The target was nucleoside diphosphate kinase from Candidatus Sneabacter namystus.

Target sequence: MQMEQTFSIIKPDGVKRNLIGKILSYFEDNGLKIVAIKICHVSEEQIRKLYIEHTEKAFFPEVLEFMKSAPVCMQILEGENSVLKNRSIMGDTDPKAAPKGTIRGDLASSIEANLVHGAATLADAQREISIFFPEWKNR

Starting nanobody, numbered sequentially rather than by an antibody scheme: QVQLVESGGGLVQPGRSLRLSCAASGYSISTLPMAWYRQAPGKQRELVASIINPRRINYADSVKGRFTISRDNGKNTVYLQMNSLKPEDTAVYYCNVVGTGYWGQGTQVTVSS

All structures and effects on binding described here were predicted by computation, and none was measured in an experiment.

The first variant combined N53S in CDR2 with G99K in CDR3 and scored far below the starting design, which remained the reference. Binder N53 had hydrogen-bonded to target N30, and the backbone of binder G99 to target D92. The variant could not be placed reliably on the target, so the loss could not be traced to either substitution.

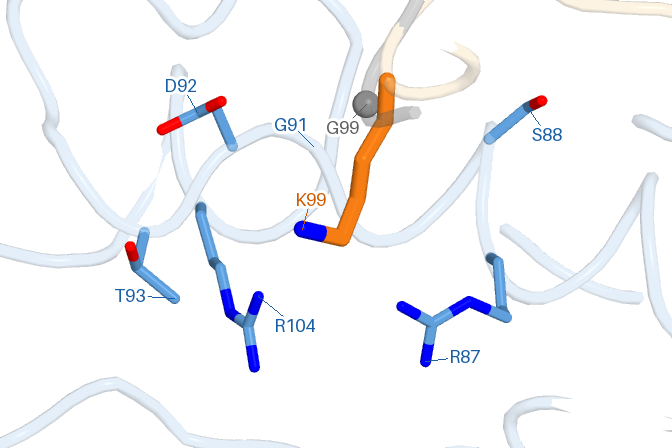
G99K beside target R87, S88, G91, D92 and R104, with the old side chain in gray, the new one in orange and target residues in blue. Throughout, dashed lines are the polar contacts of just the one model drawn; the text counts only contacts that most of the models share.

Y102V, in CDR3, was predicted to bind worse than the reference. The tyrosine had rested against target L84, whereas valine made no consistent contact. Although hydrophobic, valine was probably too short to reach the leucine.

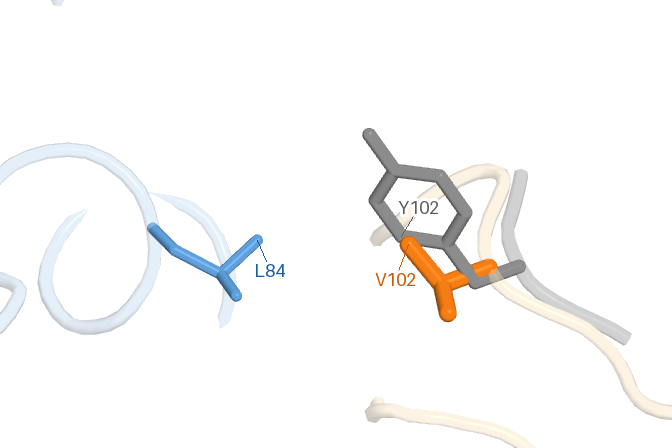
Y102V shown with target L84.

S28H, in CDR1, scored about level with the reference and was not kept. Serine had only grazed target N81, and with histidine the binder's backbone formed a hydrogen bond to that residue. The added bond brought no evident benefit.

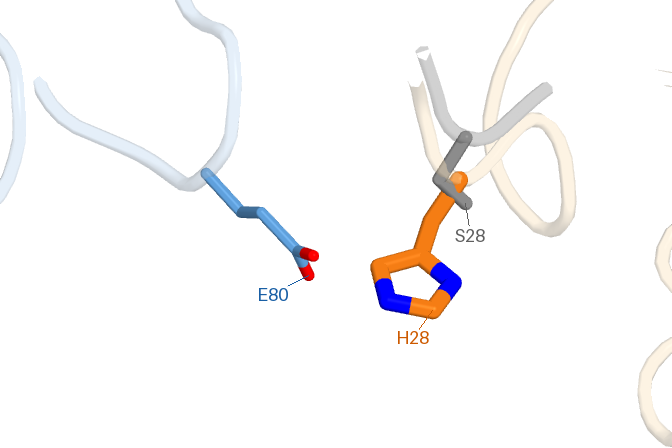
S28H shown with target E80.

Y27R in CDR1, together with G99D, underperformed the reference by a wide margin in silico. Binder Y27 had hydrogen-bonded to target N81 and lain against both N81 and L84, while binder G99 had supplied the backbone bond to target D92. No dependable binding geometry emerged. An aspartate near D92 might have been repelled, but its effect could not be separated from that of the arginine.

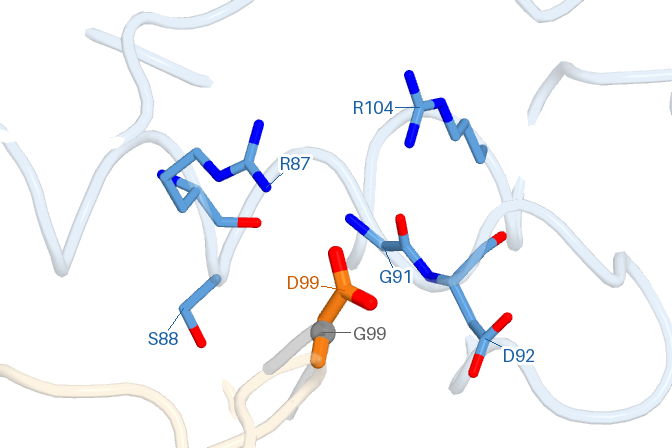
G99D among target R87, S88, G91, D92 and R104.

The CDR1 substitution L32G scored far below the reference. Leucine had packed against target L84 and K85, and without it the nanobody had no well-defined position on the target. Glycine offers no side chain to cover this helix and makes a loop more flexible, and either effect could have contributed.

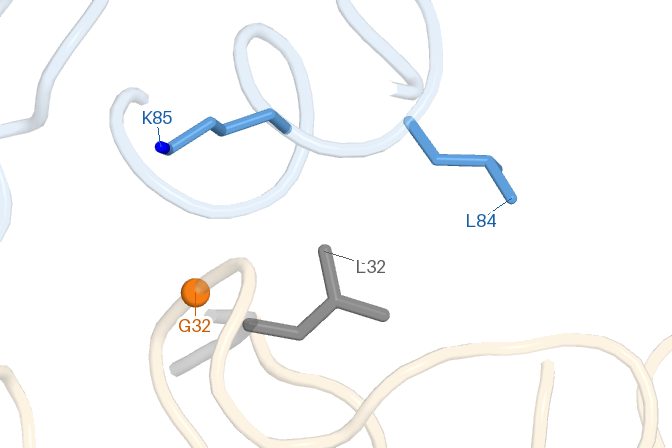
L32G next to target L84 and K85.

A variant carrying T31D in CDR1 and R56L in CDR2 was predicted to bind worse. Binder T31 had hydrogen-bonded to target K85, which aspartate scarcely reached despite its complementary charge. Binder R56 had formed a salt bridge with target D106, whereas leucine lay against target G101. The polar interactions disappeared together, leaving their separate costs unknown.

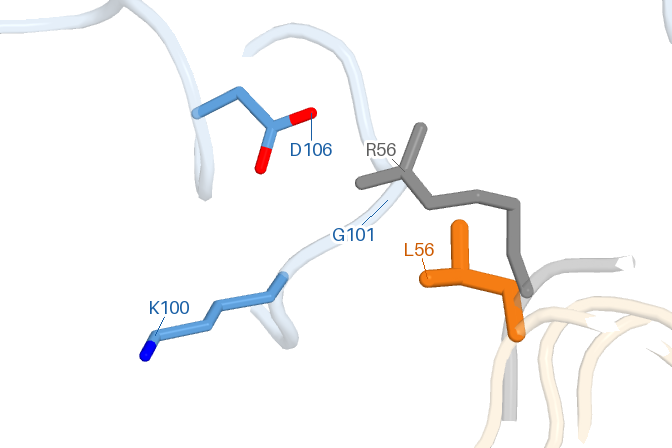
R56L with target K100, G101 and D106.

Y27S paired with R56N outperformed the reference in silico. Serine kept the hydrogen bond to target N81 but gave up the ring's packing against N81 and L84. Asparagine lost the salt bridge to target D106 and only brushed target K100 and G101. These reduced contacts did not explain the gain, and neither substitution could be credited alone. Both were carried forward in the new reference.

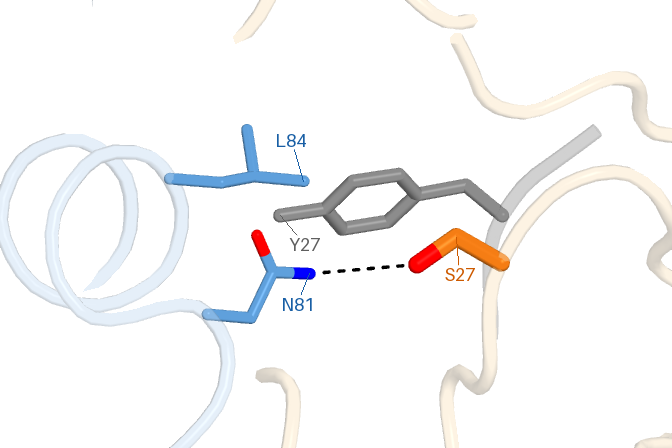
Y27S beside target N81 and L84.

With N53Y and Y102Q added, the design scored far below that reference. The substitutions removed the asparagine that bonded to target N30 and the ring that covered target L84, and no trustworthy complex was obtained. Replacing binder Y102 had already been unfavorable with valine, and a bulky tyrosine at binder position 53 may have added to the cost.

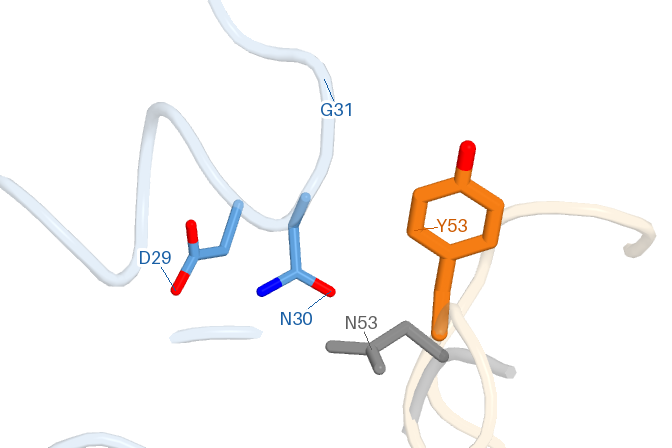
N53Y near target D29, N30 and G31.

N56R, combined with G101D in the binder's CDR3, underperformed in silico. The restored arginine recovered its salt bridge with target D106, while binder position 101 made no persistent target contact as either glycine or aspartate. The contacts therefore did not account for the decline. Aspartate may have disturbed the loop, or arginine may have suited position 56 less well than asparagine.

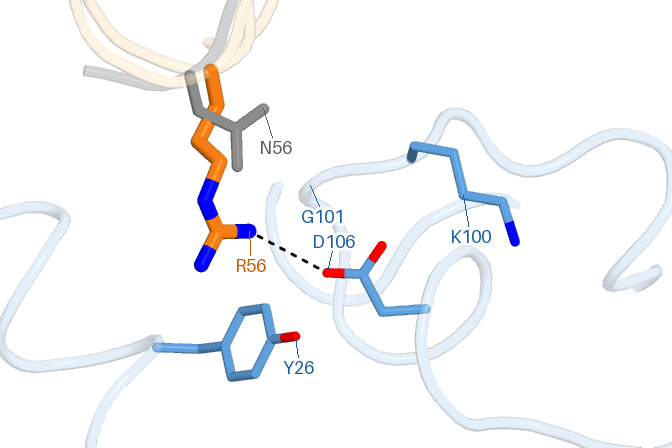
N56R with target Y26, K100, G101 and D106.

G99A was predicted to bind better than the reference. Glycine had made a backbone hydrogen bond to target D92, whereas alanine nestled against target G91 and D92. A methyl group plausibly filled a small space beside this target loop without bringing in charge or much bulk. The variant became the reference, now carrying Y27S, R56N and G99A.

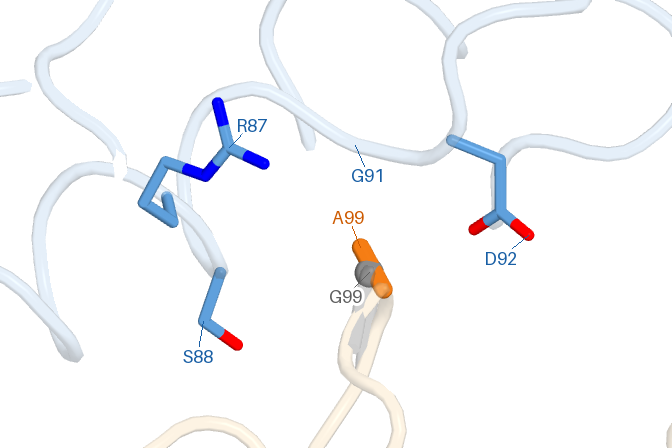
G99A among target R87, S88, G91 and D92.

L32F scored below the updated reference. Phenylalanine preserved leucine's contacts with target L84 and K85 and extended to N81. Elsewhere, binder S27 lost its hydrogen bond to target N81, while binder N56 gained one to the backbone of target G101. The larger ring seemed to shift the interface unfavorably. Together with L32G, this suggested that leucine was about the size the site accommodated best.

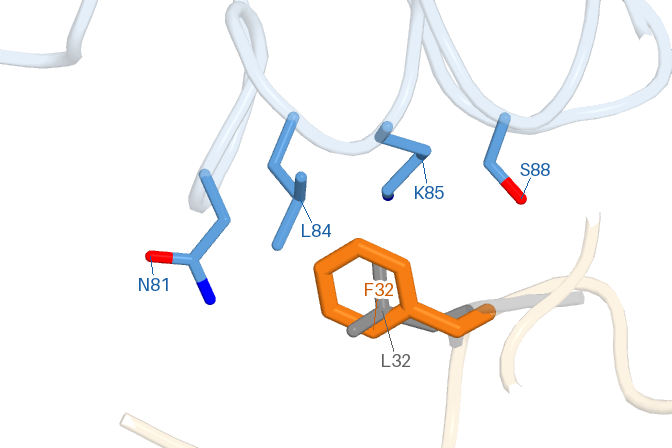
L32F with target N81, L84, K85 and S88.

Predicted binding was far worse with A99R. Arginine retained alanine's contacts with target G91 and D92, spread onto R87 and S88, and hydrogen-bonded to the G91 backbone. It also brought a positive charge close to target R87 and R104. Repulsion, perhaps with crowding, probably outweighed the extra contacts. A preference for a small, neutral residue would also fit the earlier lysine and aspartate variants, although each of those carried a second substitution.

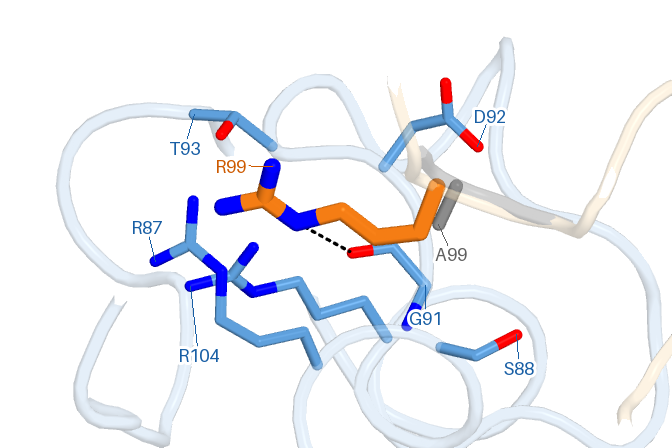
A99R surrounded by target R87, S88, G91, D92, T93 and R104.

T31M, with S50K in CDR2, scored far below the reference. Binder T31 had hydrogen-bonded to target K85, and binder S50 had been in marginal contact with target K100. The variant's placement was too uncertain to interpret. Methionine lacks threonine's hydroxyl, and a lysine near K100 could have been repelled, but neither explanation was tested alone.

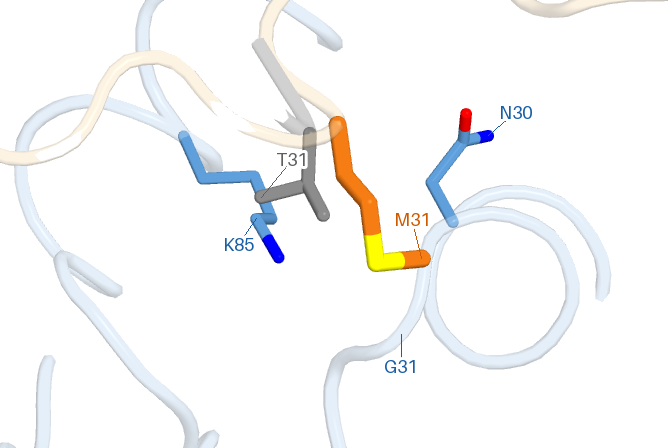
T31M near target N30, G31 and K85.

In CDR2, N58Y underperformed the reference in silico. Asparagine had both leaned on target K100 and hydrogen-bonded to its backbone. Tyrosine kept the packing but not the bond, suggesting that a larger surface did not make up for a well-placed amide.

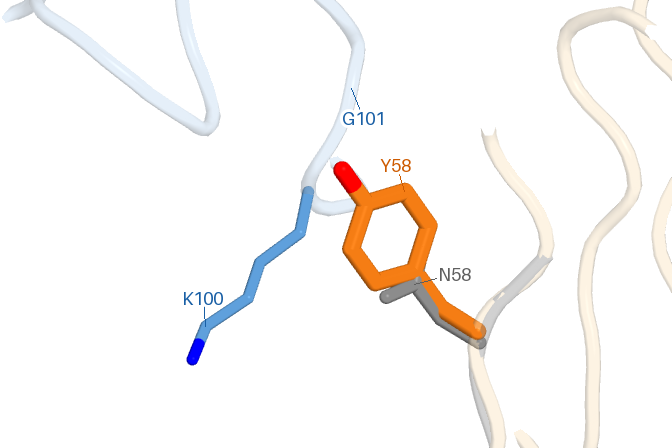
N58Y beside target K100 and G101.

The CDR3 substitution V98G was predicted to bind far worse. Valine had packed against target P99 while its backbone hydrogen-bonded to target S88, and the glycine variant found no convincing placement. Glycine can in principle make the same backbone bond, so the valine side chain probably mattered, by covering the proline or by holding the loop in shape.

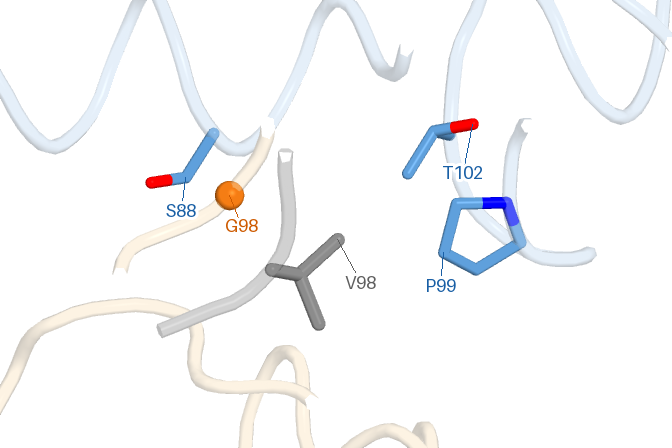
V98G with target S88, P99 and T102.

Together, S28L and N58D scored below the reference. Like serine, leucine at binder position 28 only skimmed target E80 and N81. Aspartate at binder position 58 stayed against target K100 but lost the hydrogen bond to its backbone, plausibly because a carboxylate cannot donate one as an amide can. This echoed N58Y, though a contribution from S28L could not be excluded.

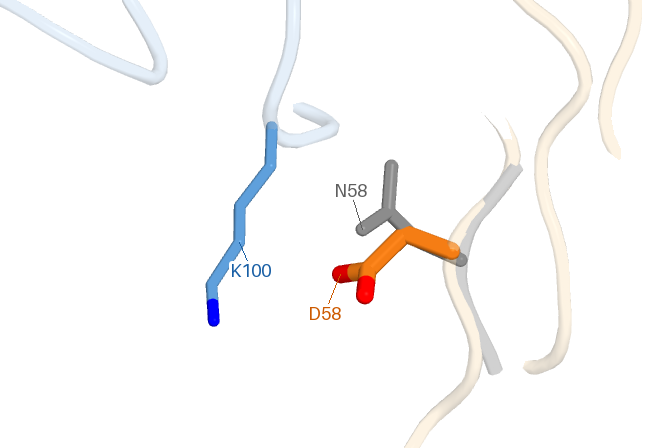
N58D next to target K100.

V98N greatly underperformed the reference in silico. Valine's contacts with target S88 and P99 gave way to a complex with no reliable arrangement. Asparagine is similar in size to valine but is polar and lacks its β-branch. As with glycine, the result pointed to a need for hydrophobic packing or backbone restraint at this position.

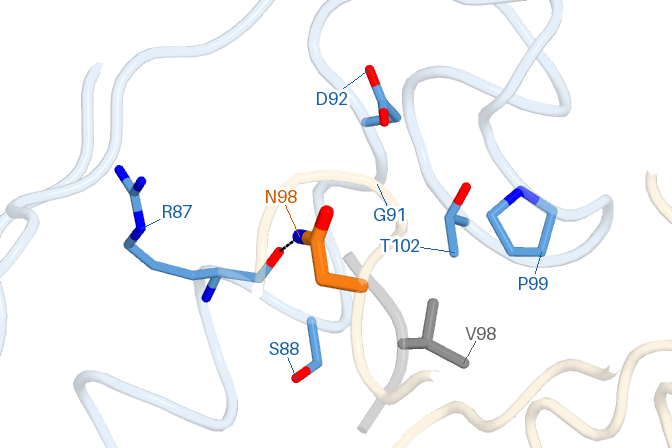
V98N among target R87, S88, G91, D92, P99 and T102.

The best design overall carried Y27S, R56N and G99A. It was predicted to bind far better than the starting nanobody, and its interface was modelled with confidence.

Final sequence: QVQLVESGGGLVQPGRSLRLSCAASGSSISTLPMAWYRQAPGKQRELVASIINPRNINYADSVKGRFTISRDNGKNTVYLQMNSLKPEDTAVYYCNVVATGYWGQGTQVTVSS

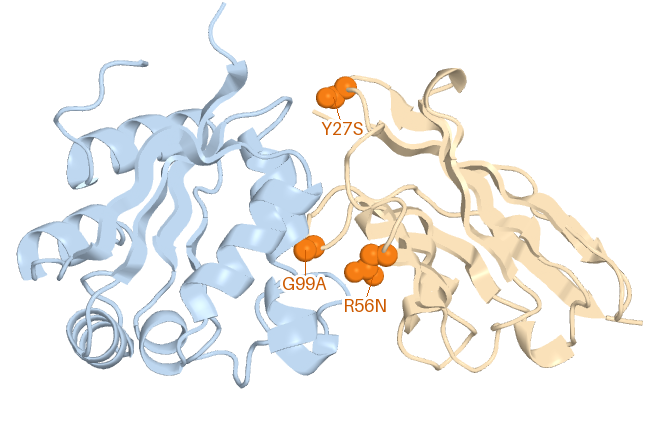
The whole final complex, with the target in pale blue, the binder in pale orange and the side chains from Y27S, R56N and G99A as orange spheres.

The predictions favored a binder that combined closely fitted nonpolar side chains with short, neutral hydrogen-bonding ones. Along the target helix, binder L32 covered L84 and K85, binder P33 met S88, and binder T100 and Y102 also lay against L84. On the neighboring target loops, binder L47 and V98 met P99, binder I52 met G101, and binder A99 sat against G91 and D92. Single substitutions supported leucine at 32, valine at 98, alanine at 99 and tyrosine at 102, while the other packing positions went untested.

The favored polar contacts joined binder S27 to target N81, T31 to target K85, N53 to target N30 and N58 to the backbone of target K100, with N58 the best supported individually. The binder's V98 backbone added a bond to target S88. Neither the aromatic ring at binder position 27 nor the salt bridge from position 56 was needed in the best design.

The predictions disfavored glycine at binder position 32 or 98, a larger ring at 32, a polar residue at 98, a shorter side chain at 102 and loss of the amide at 58. They also argued against charge at 99, most clearly an arginine beside target R87 and R104, even when it added contacts.